# Mutating a minibinder against a MarR family regulator

A proline sits within a helix at this binding site, with alanines, valines and a leucine nearby and charged residues around them. It belongs to the target, a DNA-binding MarR family transcriptional regulator from Actinomycetes.

Target sequence: MIEATLAYRLLKASKAARPAIWPVLADVGLHPGQDLLLARLWESDGITQSELIARIGVEPPTVTKALQRLERAGYLRREPGPGRTRTVHLTEAGRALQAPVEQAWLEADALITARLSEADAARLAELLGRVTG

Starting minibinder, 83 residues: SKERRKHMKKILKRYIKLYAKFEDKEEAERFSGVLFRVLYSLVKKGRVKEADEVMEESEKATPEERKKLEEKLKELEKELKKE

Backbone model:
Amino acid sequence: MIEATLAYRLLKASKAARPAIWPVLADVGLHPGQDLLLARLWESDGITQSELIARIGVEPPTVTKALQRLERAGYLRREPGPGRTRTVHLTEAGRALQAPVEQAWLEADALITARLSEADAARLAELLGRVTG
Amino acid sequence: SKERRKHMKKILKRYIKLYAKFEDKEEAERFSGVLFRVLYSLVKKGRVKEADEVMEESEKATPEERKKLEEKLKELEKELKKE
Repeated sequence: MIEATLAYRLLKASKAARPAIWPVLADVGLHPGQDLLLARLWESDGITQSELIARIGVEPPTVTKALQRLERAGYLRREPGPGRTRTVHLTEAGRALQAPVEQAWLEADALITARLSEADAARLAELLGRVTG
Repeated sequence: SKERRKHMKKILKRYIKLYAKFEDKEEAERFSGVLFRVLYSLVKKGRVKEADEVMEESEKATPEERKKLEEKLKELEKELKKE
């Protein structure tokens, strides 16, 4: 019964993407999810930590810990802001990671869509967008 | 393979260091994008020595030489996609 659900099918599809992404992340010292944090900065550098928390949608201590790891790795710097907040800025090393990480996600996409037509892949993306909304 | 993965890790470190040397950020992003895609494809296809040559050429290129190298890389990327 569980294996017939869409929830289970989504879990399996997500796991199919891991071999394309996780080794690349490990090679550059990133934990899963930290690439998505960097993606927000590739879109908008210099935003506040509060804005990152809002965009990522996970617990604030999780974002703070990720930022500490990324700063220690040399991929970003945090600068003082008003009150308790800070702005977050990519280093050149952090900017350099965009192409490798994006390539890993393209490979993951290819693994997911390997047996789908272009039209079916586009429809799946649309339907998933409705689900996550 | 395990050996290709190790080689890609070494190239990643060199690629990141090269990125940091660019003075023009728009050129850095444009050049580095095509460079990485070419390096990745070459290593994935087992053409590791060719990837090393491309990486070394990129590291040694002067700013003037980079325009010509970028066009060479775009052509190579196109060729690699046909395979």

Every structure and verdict here reflects a computed view of the interface, not a laboratory measurement.

On the binder's first helix, Leu12, Tyr15, Ile16 and Tyr19 covered a patch that included target Val28, Ala93, Ala96, Leu97 and that proline, Pro100. Binder Arg5 and Lys9 met target Asp27. The second helix contributed Lys25, Phe36, Tyr40 and Lys44. A script made each candidate by mutating the incumbent, the best design so far.

## Leu12Asp and Phe36Trp

The predicted verdict on this candidate was strongly detrimental. Binder Leu12 had rested against target Val28 and Pro100, and Phe36 against Ala99, Pro100 and Gln103, but the mutant could not be placed reliably. A carboxylate on a nonpolar surface is a plausible cause, though the bulkier tryptophan may have contributed.

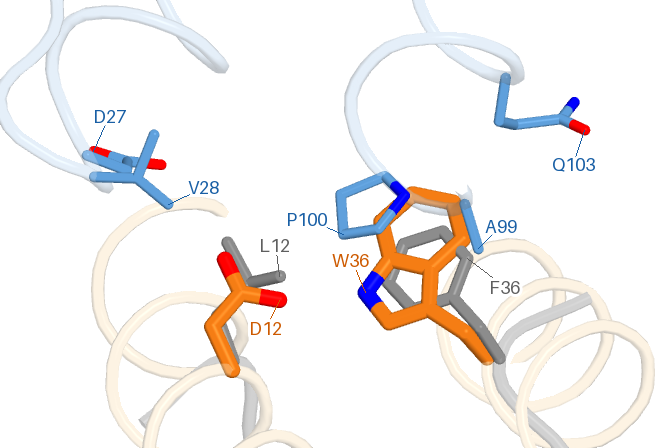
Phe36Trp and Leu12Asp near target Asp27, Val28, Ala99, Pro100 and Gln103, with old side chains gray, new ones orange and target residues blue. Each close-up shows one of several predicted models, with close polar atoms joined by dashes; some don't hold up in repeat predictions, and the text doesn't count them.

## Ile16Ala and Tyr19Met

With these mutations, binding was expected to fall far below the incumbent's. Binder Ile16 had touched target Ala93, Ala96 and Leu97, while Tyr19 lay against Arg95 and Ala96. No dependable complex emerged, perhaps because shortening one side chain and removing its neighbour's ring left too little to cover the target helix.

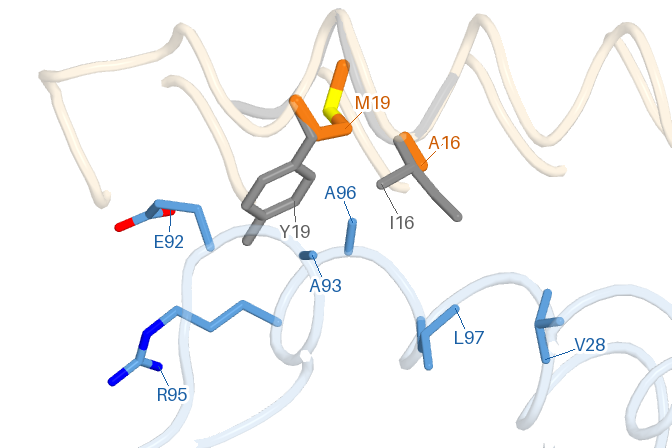
Ile16Ala and Tyr19Met laid onto the earlier pose, near target Ala93, Arg95, Ala96 and Leu97.

## Tyr15Met and Tyr40His

This form was predicted to grip the target much less tightly. Binder Tyr15 had covered target Ala96 and Pro100, and Tyr40 had leaned on Gln103 and Glu107, hydrogen-bonding to the latter. The candidate's placement became uncertain. Each helix had lost a tyrosine, so the blame could not be divided.

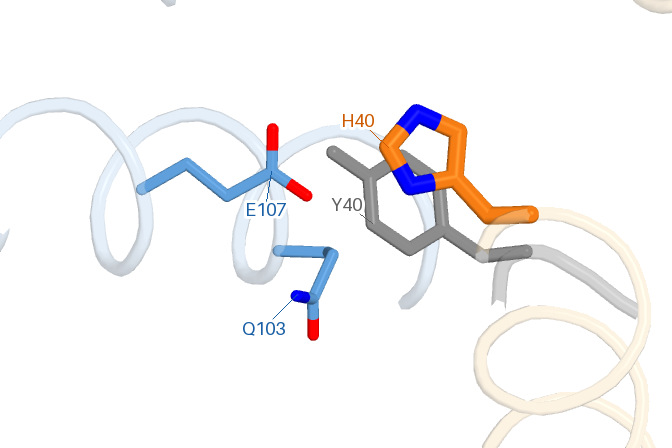
Tyr40His beside target Gln103 and Glu107.

## Lys9Asn and Tyr19Phe

The computed verdict on this pair was detrimental. Binder Asn9 kept the lysine's contact with target Asp27 and added a hydrogen bond to it. Binder Phe19 stayed on target Ala96 but exchanged Arg95 for Glu92. The tyrosine hydroxyl may suit that charged edge better, although either mutation could have caused the decline. An added hydrogen bond did not guarantee a better design.

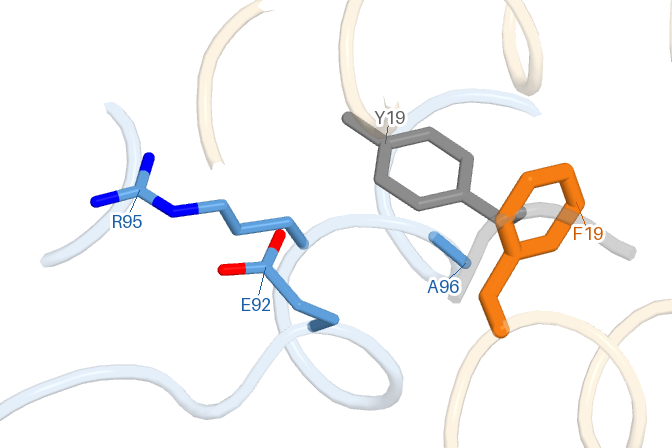
Tyr19Phe beside target Glu92, Arg95 and Ala96.

## Ile16Glu

After this single mutation, binding was expected to decrease sharply. The binder's isoleucine had nestled among target Ala93, Ala96 and Leu97, and glutamate gave no convincing arrangement. Those target side chains cannot compensate a charge stripped of water, which probably explains the loss.

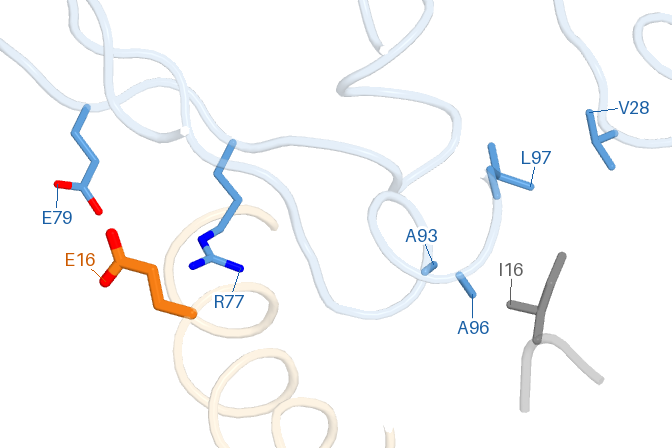
Ile16Glu laid onto the earlier pose, near target Val28, Ala93, Ala96 and Leu97.

## Tyr19Ile and Phe36Arg

This form was modelled as holding the target far more weakly. The binder gave up rings that had met target Arg95 and Ala96 from position 19, and Ala99, Pro100 and Gln103 from position 36. No trustworthy contacts replaced them. Isoleucine may have lacked reach, and arginine may have brought charge too close to nonpolar surface.

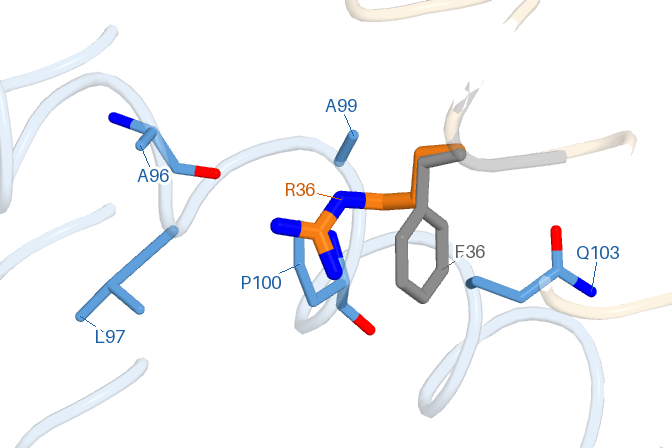
Phe36Arg laid onto the earlier pose, near target Ala99, Pro100 and Gln103.

## Lys25Ile and Phe36Gly

The prediction judged this candidate severely detrimental. Binder Lys25 had formed a salt bridge with target Glu92, though near the like charge of Arg95. Isoleucine removed attraction and repulsion together, while Gly36 offered no side chain to target Ala99 and Pro100. Glycine can also loosen a helix, but the unresolved complex could not distinguish these explanations.

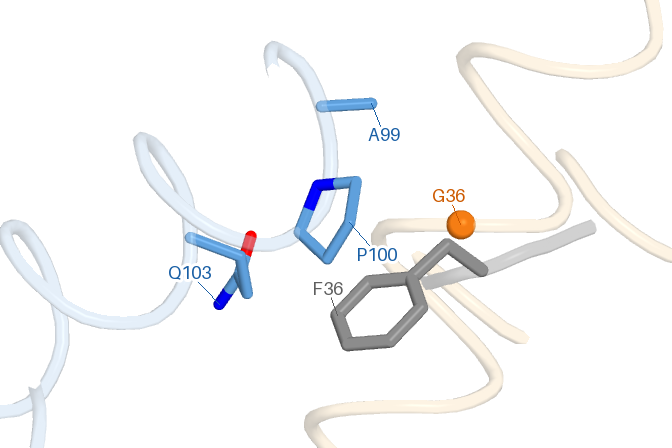
Phe36Gly beside target Ala99, Pro100 and Gln103.

## Ile16Trp

With tryptophan here, binding was expected to drop steeply relative to the incumbent. The isoleucine's fit against target Ala93, Ala96 and Leu97 gave way to an uncertain placement. Hydrophobicity alone therefore seemed insufficient: the large, rigid indole probably exceeded the space available.

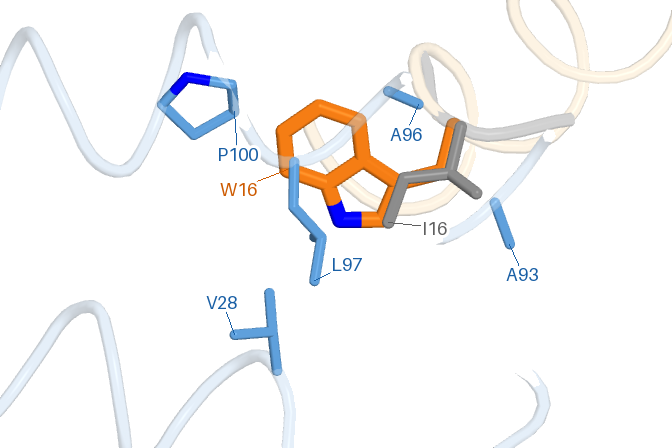
Ile16Trp laid onto the earlier pose, near target Val28, Ala93, Ala96, Leu97 and Pro100.

## Arg5Tyr and Phe36Leu

This form had a much looser predicted grip. Binder Arg5 had touched target Pro23 and formed a salt bridge with Asp27, which neutral tyrosine cannot reproduce. Leucine kept binder position 36 nonpolar, making the lost charge a tempting explanation, but the mutations came together and yielded no reliable structure.

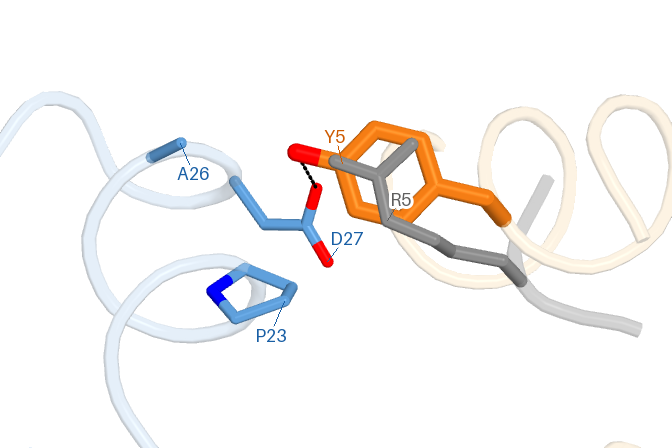
Arg5Tyr beside target Pro23, Ala26 and Asp27.

## Ala20Gly and Arg37His

The computed verdict was beneficial, and this candidate replaced the starting design as the incumbent. Binder position 20 only grazed target Glu92, and position 37 only grazed target Gln103, both before and after mutation. These contacts did not explain the gain.

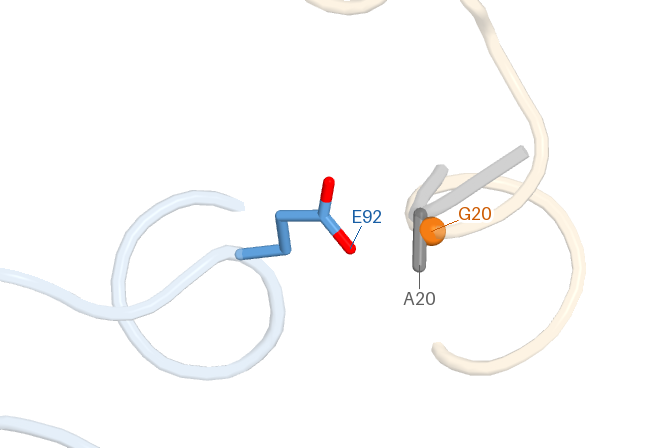
Ala20Gly beside target Glu92.

## Gly33Pro

Once proline was introduced, binding was expected to increase, and the mutation was carried forward. Gly33, in the binder's second helix, had made no lasting contact with the target. Pro33 brushed target Ala99, while binder Arg5 lost its contact with target Pro23. Proline often disrupts helices, but here its added nonpolar surface or restricted backbone may have helped. So light a contact hardly settled the cause.

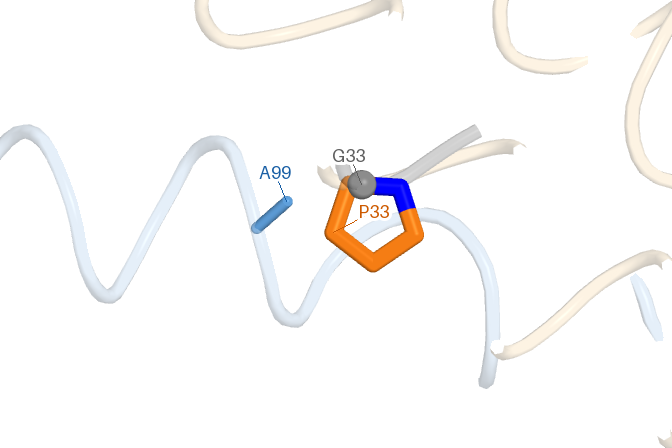
Gly33Pro beside target Ala99.

## Lys25Val and His37Glu

This form was predicted to hold on far less tightly. By now binder Lys25 had no persistent partner on the target, and His37 only skimmed target Gln103, so lost contacts did not explain why the complex became uncertain. Valine's modest helix preference or the shift toward negative charge might have mattered.

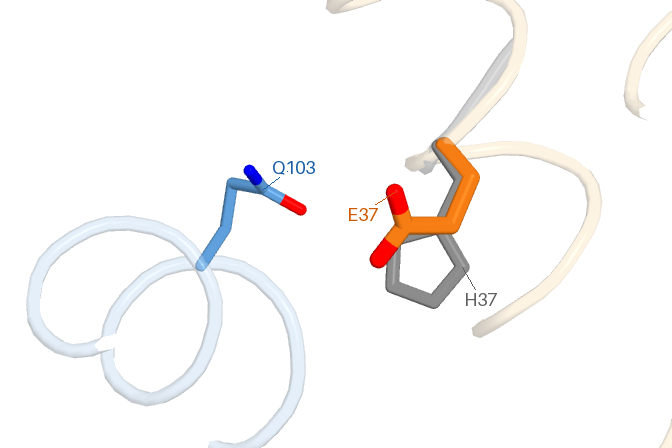
His37Glu laid onto the earlier pose, near target Gln103.

## Tyr40Met

The predicted verdict on this mutation was detrimental. Binder Met40 still touched target Gln103 but lost the tyrosine's packing and hydrogen bond with Glu107. A salt bridge between binder Glu29 and target Arg95 also disappeared. A ring tipped with a hydroxyl appeared to suit this polar edge better than a flexible thioether.

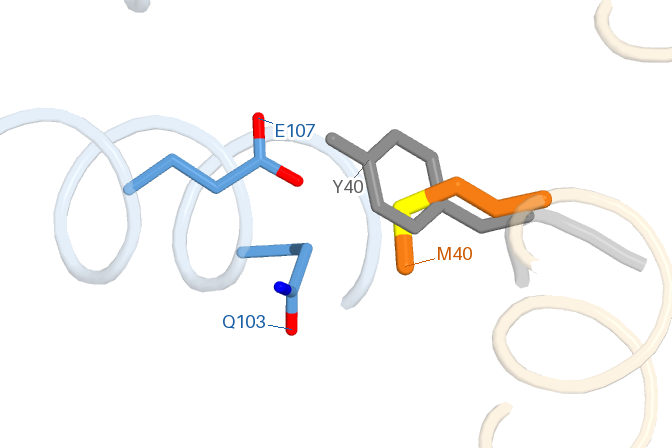
Tyr40Met beside target Gln103 and Glu107.

## Arg5Asn and Tyr40Val

With this pair, expected binding fell far below the incumbent's. Binder Arg5 had paired with target Asp27, and Tyr40 had hydrogen-bonded to target Glu107. The candidate found no well-defined position, plausibly because shorter, neutral side chains could not engage these acidic residues as before.

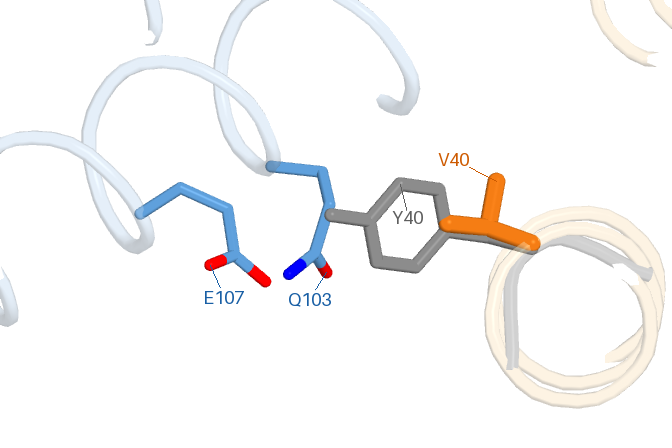
Tyr40Val laid onto the earlier pose, near target Gln103 and Glu107.

## Tyr15Arg and Lys25His

This form's modelled grip was much weaker. Binder Tyr15 had lain across target Ala96 and Pro100, whereas Lys25 had no regular contact. Suspicion therefore fell on putting a charge over that nonpolar patch, but the new arrangement was unreliable and histidine could not be cleared.

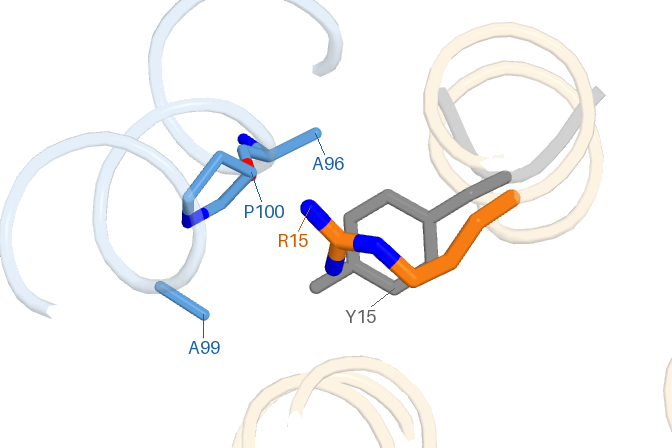
Tyr15Arg laid onto the earlier pose, near target Ala96, Ala99 and Pro100.

## Leu12Met and Phe36Val

The prediction judged this pair beneficial, and both mutations entered the incumbent. Binder Met12 kept target Val28 but left Pro100, and binder Val36 kept target Ala99 and Pro100 but left Gln103.

Elsewhere on the binder, Arg5 regained target Pro23, Met8 met target Asp27, and Tyr15 gained a hydrogen bond to the backbone of target Ala96. In exchange, binder Tyr19 lost a contact with target Glu92, Glu29 its salt bridge with Arg95, and Tyr40 its contact with Gln103. The pair may have let the helices settle differently, so that the benefit arose at unmutated positions. Neither mutation could be credited alone.

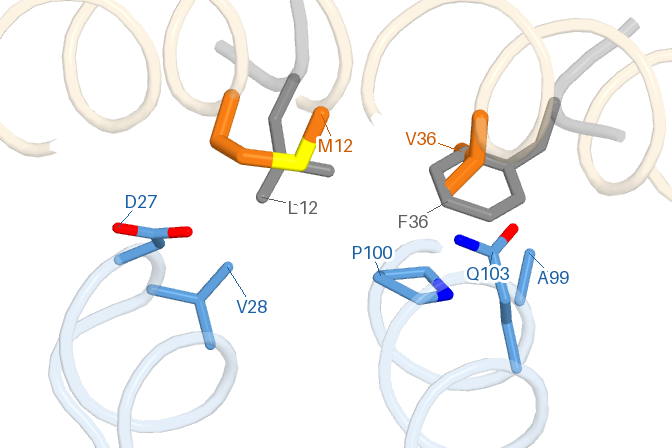
Phe36Val and Leu12Met near target Asp27, Val28, Ala99, Pro100 and Gln103.

## Tyr15Phe and Ser32Gln

After these mutations, binding was expected to decrease greatly. Phenylalanine lacks the hydroxyl that presumably linked binder Tyr15 to the backbone of target Ala96. Binder Ser32 had only brushed target Ala99, where the longer glutamine might crowd the interface. Either change could explain why no credible complex emerged.

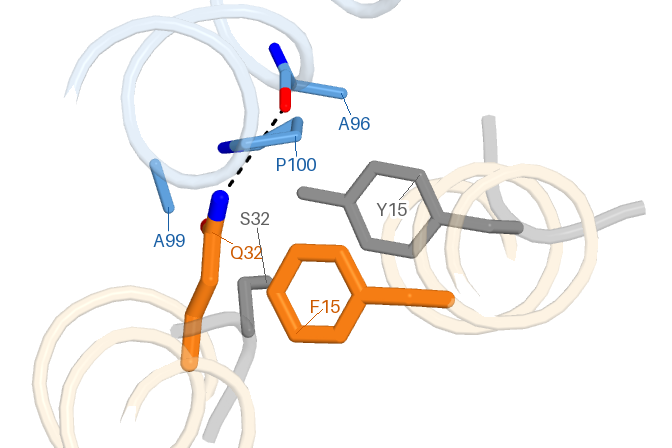
Tyr15Phe and Ser32Gln near target Ala96, Ala99 and Pro100.

## Tyr15Ala and Ile16Thr

This form was predicted to grip far less firmly. Binder position 15 lost the side chain that had engaged target Ala96 and Pro100, while Thr16 put a polar group where isoleucine had met Ala93, Ala96 and Leu97. The binder's placement was left in doubt, probably because its central packing had been thinned.

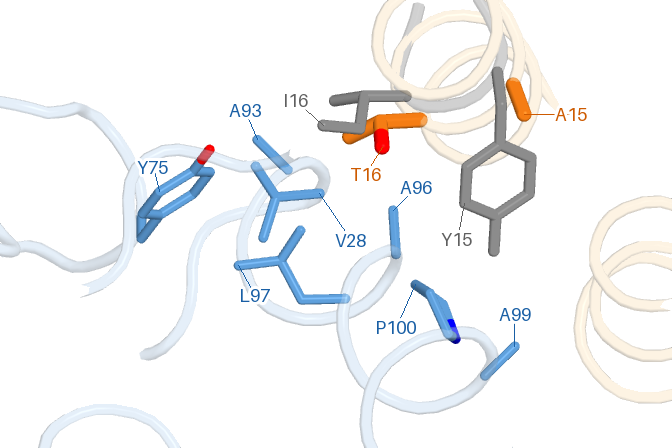
Ile16Thr and Tyr15Ala laid onto the earlier pose, near target Ala93, Ala96, Leu97 and Pro100.

## Lys9Asn and Ile16Phe

The computed verdict was strongly detrimental. Binder Lys9 had rested on target Asp27, and Ile16 on Ala93, Ala96 and Leu97; their replacements could not be located with confidence. An oversized ring at position 16 would agree with the tryptophan result, though Lys9Asn had also appeared in an earlier losing pair.

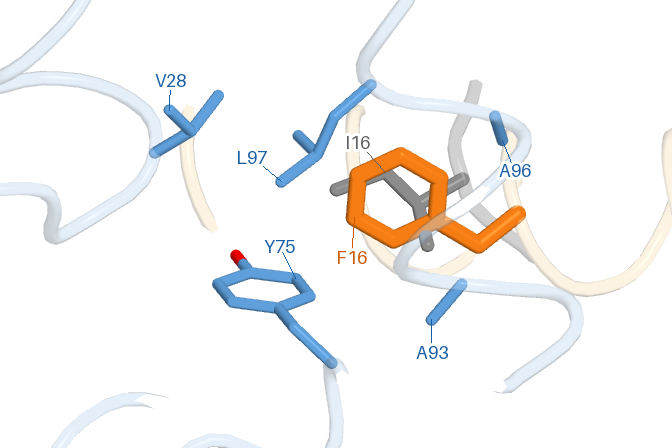
Ile16Phe near target Val28, Tyr75, Ala93, Ala96 and Leu97.

## The resulting design

The best design carried Leu12Met, Ala20Gly, Gly33Pro, Phe36Val and Arg37His. It was predicted to be far better than the start, with a confidently modelled interface.

Final sequence: SKERRKHMKKIMKRYIKLYGKFEDKEEAERFSPVLVHVLYSLVKKGRVKEADEVMEESEKATPEERKKLEEKLKELEKELKKE

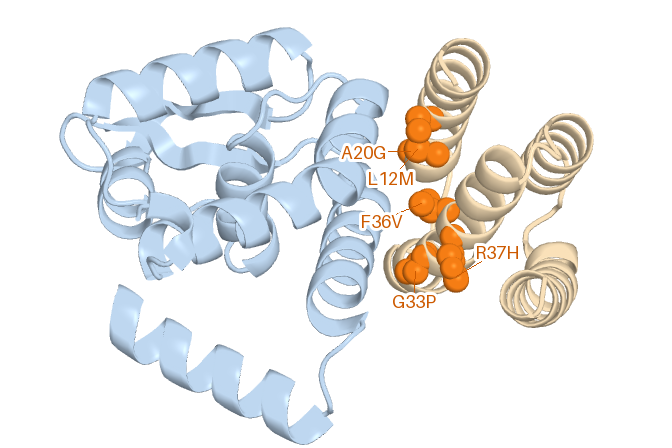
The whole final complex, with the target pale blue, the binder pale orange and side chains that differ from the start as orange spheres.

## What this target wants from a binder

The predictions favored a close nonpolar fit along the binder's first helix. The clearest case was Ile16 against target Ala93, Ala96 and Leu97, where either a carboxylate or an indole was enough to cause a large predicted loss. Beside it, binder Met12 covered target Val28, Tyr15 covered Pro100 and hydrogen-bonded to the Ala96 backbone, and Tyr19 lay on Arg95 and Ala96. Every candidate replacing either tyrosine fared worse, though always with a second mutation present.

On the second helix, the predictions favored compact nonpolar residues facing target Ala99 and Pro100: Pro33 at the former and, in company with Met12, Val36 at both. Binder His37, which arrived with Gly20, ended up against target Gln103, with a hydrogen bond involving the backbone.

At the acidic edge, the favored design kept long, positively charged side chains, with binder Arg5 bridging to target Asp27 and Lys44 to Glu107, although Lys44 was never varied. Binder Met8 and Lys9 also rested on Asp27. Position 40 favored tyrosine, which in the final model had changed partners to touch target Val24 and hydrogen-bond to Asp27.

The predictions thus argued against putting charge on the nonpolar patch, adding bulk at binder position 16, and giving up the interface tyrosines or, less certainly, Arg5.